A lone aspartate, the only acidic residue in the site, sits on a loop beside a largely hydrophobic patch of helix and strand. This surface belongs to the target, the sulfurtransferase complex subunit TusD, and the binder modelled against it is a 122-residue nanobody.

Target sequence: MATYSVLVTTSPFDSSNARRAISFCTSAIELGDKIQQIFFYQAGVYHANALINPTNDEYNPYFQWCEIHQSAATRLWVCVTAAAKRGIMSKHEAAIAEKTQHNVVFPFEQVGLGEFFTELHQCDRLVQF

Starting nanobody sequence: DVQLVESGGGLVQPGGSLRLSCAASGFTVNRYIMGWFRQAPGKEREFIGAIIRGSDMTGYAYSEKGRFTISRDNSKNTLYLQMNSLRPEDTAVYYCAASRSESVKPEAFGYWGQGTLVTVSS

All structures and outcomes here are computed predictions, and none has been measured in an experiment. Numbering is sequential along each chain, with no antibody scheme applied.

At the start, the binder's CDR2 covers the hydrophobic patch with Ile52 and Met57, while its framework residue Phe47 rests on target His121. CDR3 follows the target from Leu120 to Leu126, passing the aspartate, Asp124. Each mutant is compared with the parent sequence, meaning the best design so far.

K105T, in CDR3, is expected to weaken the complex greatly. Binder Lys105 lies against target Cys123 and forms a salt bridge with Asp124. Threonine is short and neutral, so it presumably cannot replace that bridge, and the mutant has no reliable modelled placement.

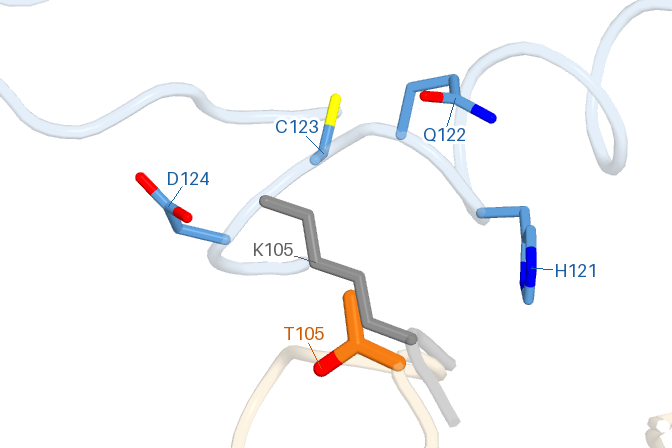
Close-up of K105T, with the old side chain in gray, the new one in orange, and target His121, Gln122, Cys123 and Asp124 in blue. Dashes in these pictures mark polar contacts in a single prediction; the text counts only contacts that most of the models share.

The short version for E102K, also in CDR3: likely much worse binding. Binder Glu102 contacts target Arg125 and Leu126, sharing a backbone-to-backbone hydrogen bond with the latter. Lysine yields no dependable bound structure. A positive charge beside Arg125 may push the loop off this strand.

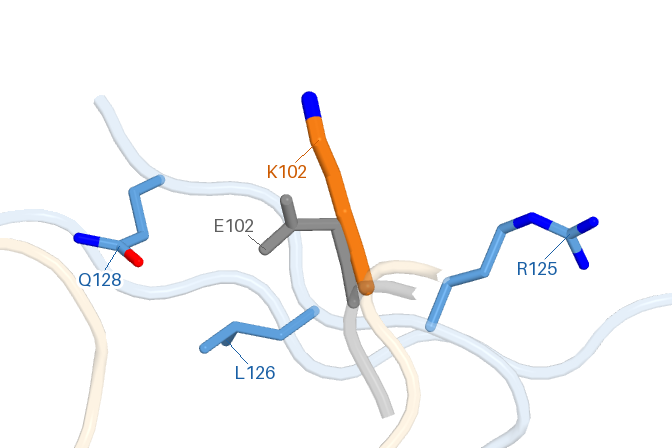
E102K beside target Arg125, Leu126 and Gln128.

Relative to the parent sequence, R53K in CDR2 gives a roughly equivalent predicted binder. Arg53 only grazes target Gln128, whereas lysine settles against it and gains a backbone hydrogen bond. An added contact need not be a net gain, and Arg53 stays.

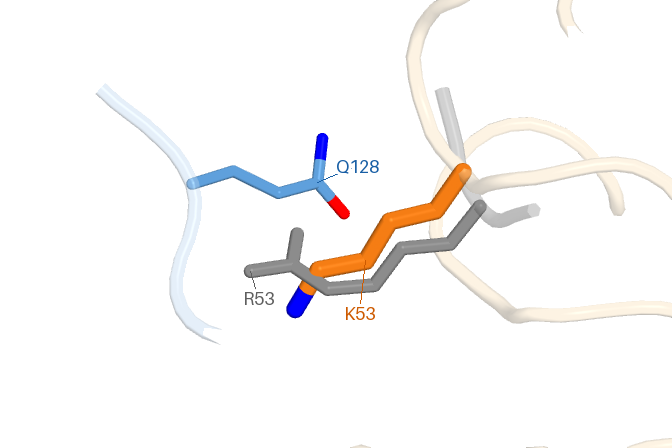
R53K beside target Gln128.

R31E, in CDR1, leaves the binder's predicted hold on the target tighter. Neither residue keeps a steady contact with the target, so contacts do not explain the gain, although longer-range electrostatics might. R31E joins the parent sequence.

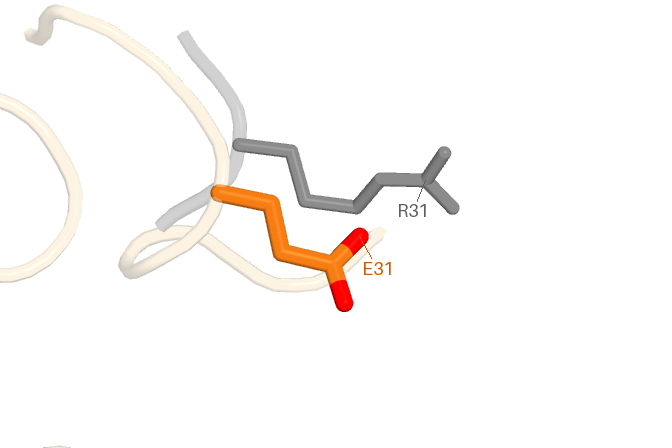
R31E, with no target residue near enough to draw.

In the T58E mutant, the computed association is weaker than in the parent sequence. Thr58, in CDR2, brushes target Leu113 and Phe117, while glutamate brushes only Phe117. Elsewhere, binder Ser103 gains a hydrogen bond to the backbone of target Asp124. A larger, charged side chain may sit poorly at this hydrophobic margin.

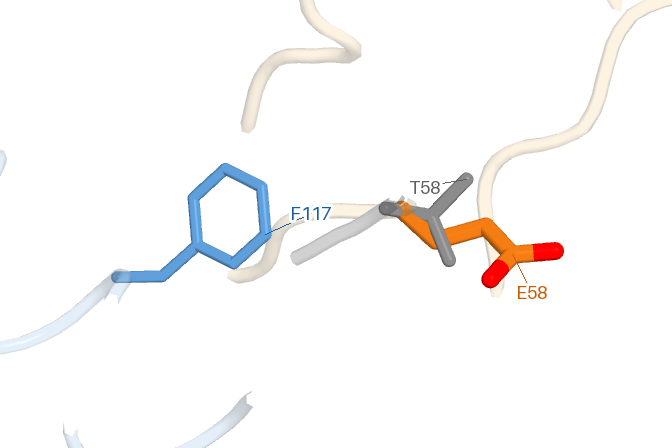
T58E near target Phe117.

Taken on its own, S55V in CDR2 is predicted to favor binding strongly. Ser55 has no lasting target contact, but valine rests against target Tyr41. A compact nonpolar group on this aromatic ring plausibly extends the hydrophobic interface around binder Met57. The parent sequence now carries R31E+S55V.

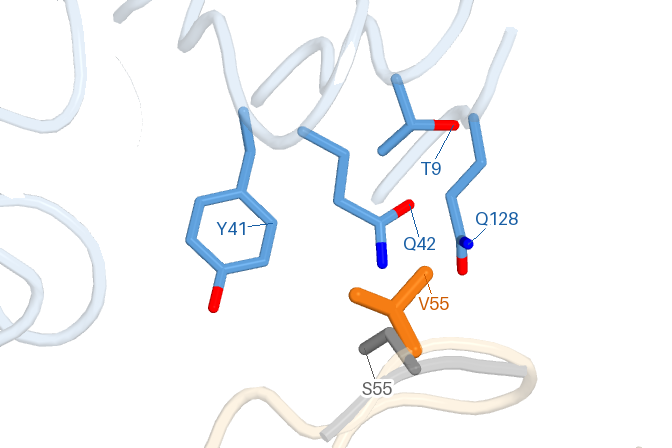
S55V among target Thr9, Tyr41, Gln42 and Gln128.

V104H, in CDR3, is expected to weaken the complex substantially. Both side chains contact Leu120 and His121 on the target helix. However, binder Val55 loses target Tyr41, even as binder Arg53 gains a hydrogen bond to target Gln128. The bulkier ring may shift the nanobody enough to disturb CDR2.

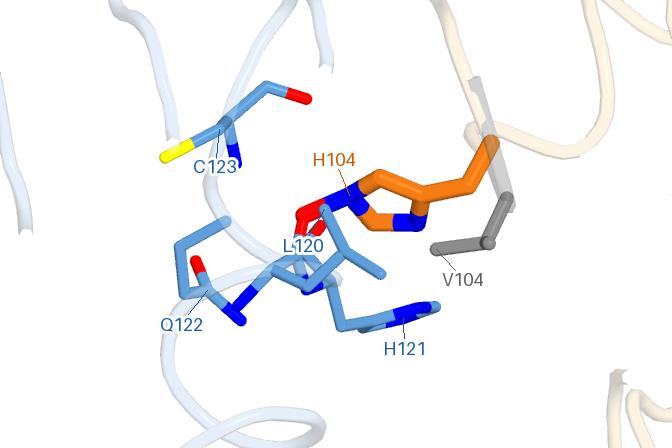
V104H beside target Leu120, His121, Gln122 and Cys123.

For T58F, the prediction is worse binding. Phenylalanine skims target Phe117 just as threonine does, and binder Val55 again parts from target Tyr41. Since both a charged and an aromatic replacement fall behind, size may matter more than polarity at position 58.

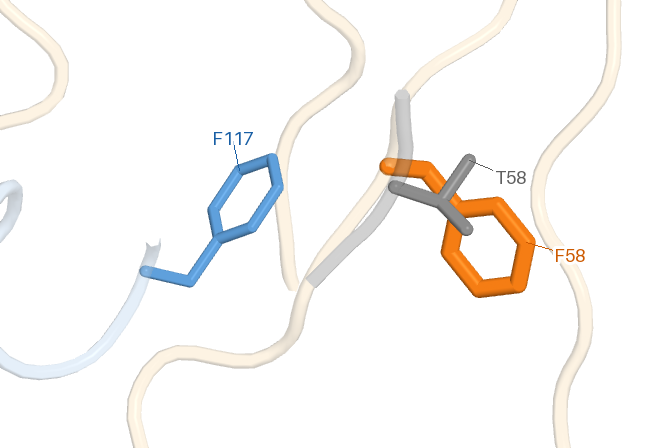
T58F near target Phe117.

Compared with the parent sequence, S103R in CDR3 makes a far poorer predicted binder. Ser103 lightly touches target Cys123 and Asp124. Arginine might seem a natural partner for that aspartate, but its charge ends up near target Arg125, suggesting repulsion. Every charged neighbor counts when a new charge is added.

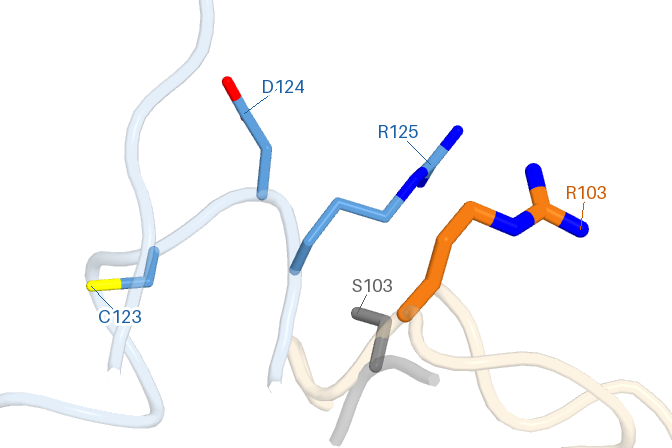
S103R beside target Cys123, Asp124 and Arg125.

M57F leaves the modelled grip on the target much looser. Binder Met57 nestles between the target's strand residues Leu7, Phe39 and Tyr41 and its helix residues Leu113, Phe116 and Phe117. With phenylalanine, no convincing complex emerges. Flexible methionine can probably bend into a space that a rigid ring cannot fit.

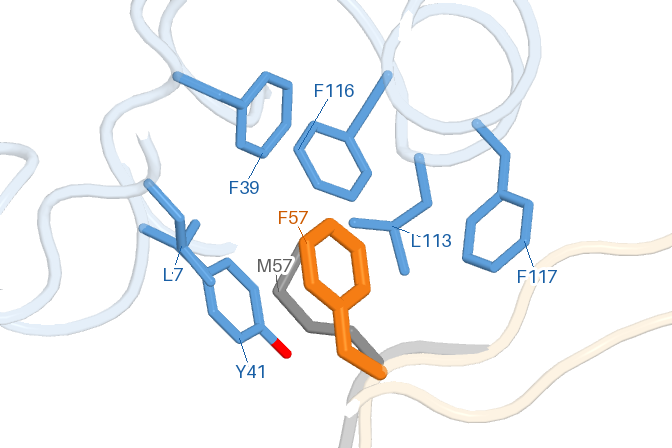
M57F among target Leu7, Phe39, Tyr41, Leu113, Phe116 and Phe117.

In the K105L mutant, predicted binding is far weaker than in the parent sequence. Leucine finds a contact with target His121 but gives up the salt bridge to Asp124. Both neutral replacements, threonine and leucine, fare badly, which points to the charge pair as lysine's main contribution.

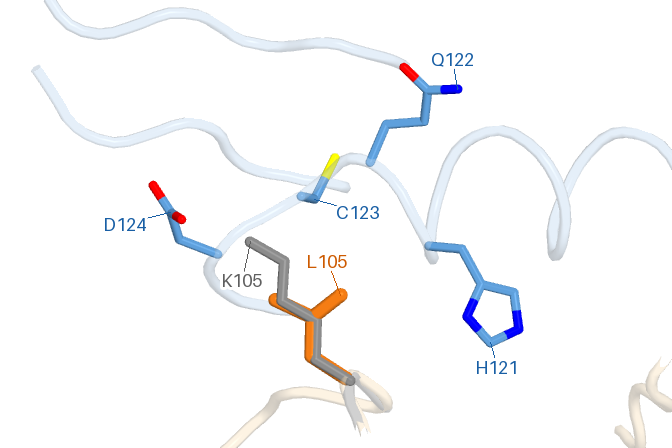
K105L beside target His121, Gln122, Cys123 and Asp124.

By itself, G59Y in CDR2 appears to strongly disfavor binding in the model. Gly59 scarcely meets target Phe117, whereas tyrosine lies against Phe117 and His121 and hydrogen-bonds to the histidine. Binder Arg53 also gains a hydrogen bond to target Gln128. Yet binder Phe47 loses its contact with His121, so the new ring may be displacing more useful packing.

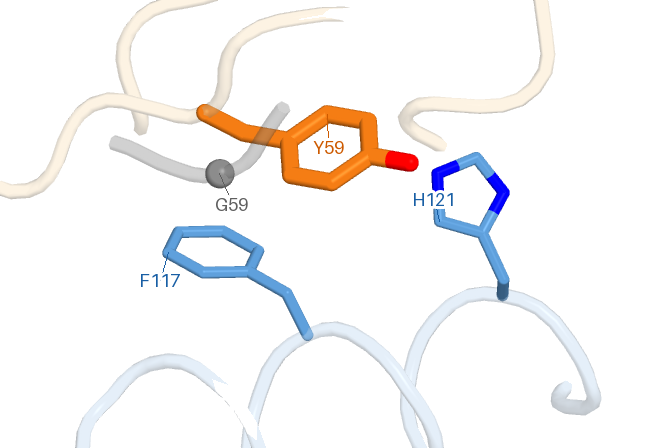
G59Y beside target Phe117 and His121.

D56F, in CDR2, is expected to destabilize the complex severely. Asp56 makes only glancing contact with target Tyr41, and the mutant cannot be placed with confidence. So light a contact does not explain the loss, but the aspartate may help shape the loop between binder Val55 and Met57.

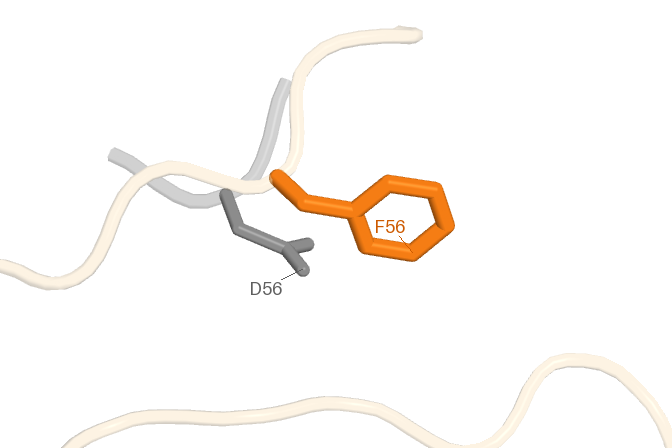
D56F, with no target residue near enough to draw.

The short version for I52F: likely far worse binding. Binder Ile52 spans target Phe117 on the helix and Leu126 on a strand. Phenylalanine gives no trustworthy bound arrangement, perhaps because its broad ring does not match the gap between them.

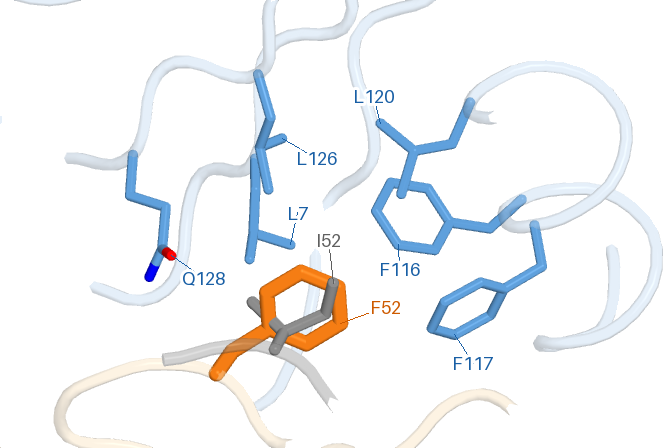
I52F among target residues including Phe116, Phe117, Leu120 and Leu126.

Relative to the parent sequence, I52M makes a much poorer predicted binder. Methionine is close to isoleucine in volume, yet it too leaves the binder's placement uncertain. Together, the two replacements suggest that target Phe117 and Leu126 need isoleucine's branched shape as well as its hydrophobicity.

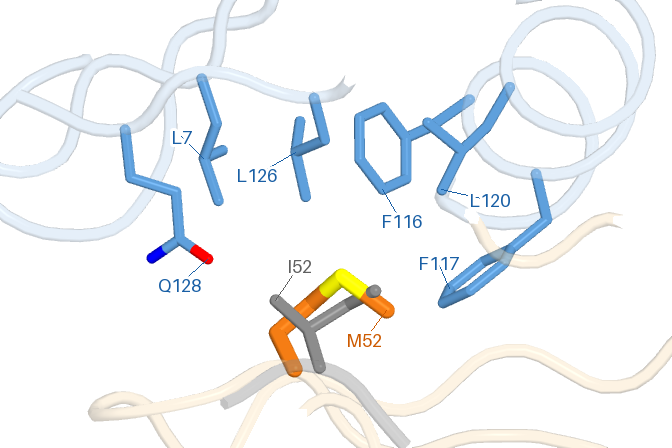
I52M among target residues including Phe116, Phe117, Leu120 and Leu126.

V55M leaves the computed hold looser than that of the parent sequence. Methionine reaches target Leu7 and Thr9 in place of Tyr41. Serine also misses that tyrosine and also ranks below valine, so the benefit at this position seems tied to contact with the ring.

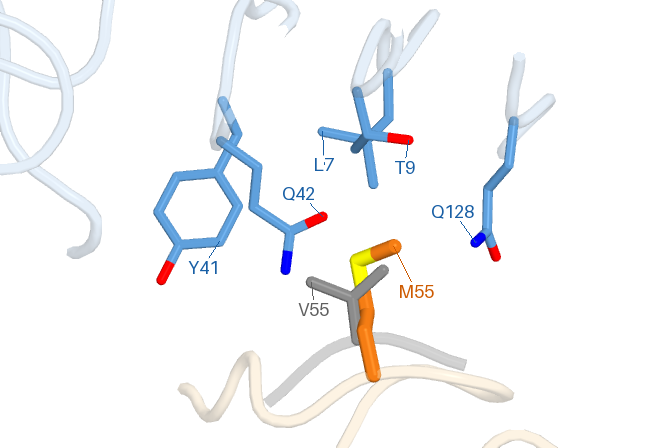
V55M among target Leu7, Thr9, Tyr41, Gln42 and Gln128.

In the V104T mutant, predicted binding is about as strong as in the parent sequence. Threonine, shaped much like valine, stays against target Leu120 and trades packing on His121 for hydrogen bonds to it, one involving backbone. These may just repay the cost of taking a hydroxyl out of water. Val104 is kept.

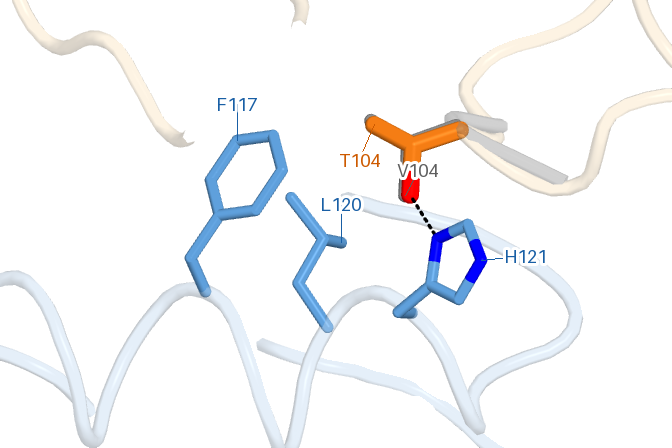
V104T beside target Phe117, Leu120 and His121.

The best design in the series is R31E+S55V. It ranks far above the start in predicted binding, and its interface is modelled with moderate confidence.

Final nanobody sequence: DVQLVESGGGLVQPGGSLRLSCAASGFTVNEYIMGWFRQAPGKEREFIGAIIRGVDMTGYAYSEKGRFTISRDNSKNTLYLQMNSLRPEDTAVYYCAASRSESVKPEAFGYWGQGTLVTVSS

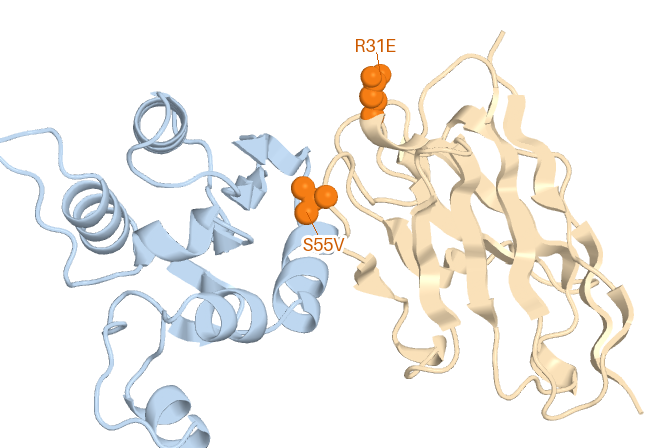
The whole final complex, with the target in pale blue, the binder in pale orange, and the side chains changed by R31E+S55V as orange spheres.

The predictions favor a binder that meets this target's hydrophobic patch with closely fitted CDR2 side chains: flexible Met57 between strands and helix, branched Ile52 against target Phe117 and Leu126, and compact Val55 on target Tyr41. In CDR3, they favor positive Lys105 opposite target Asp124, Glu102 paired through its backbone with target Leu126, and a small branched residue, valine or threonine, at 104 beside target Leu120 and His121. Binder position 53 accepts arginine or lysine, and glutamate is preferred to arginine at 31 despite making no steady contact.

They disfavor new positive charge near target Arg125, loss of the salt bridge to Asp124, and bulkier side chains at binder positions 52, 56, 57, 58, 59 and 104. They also argue against new contacts that pull binder Val55 off target Tyr41 or binder Phe47 off target His121.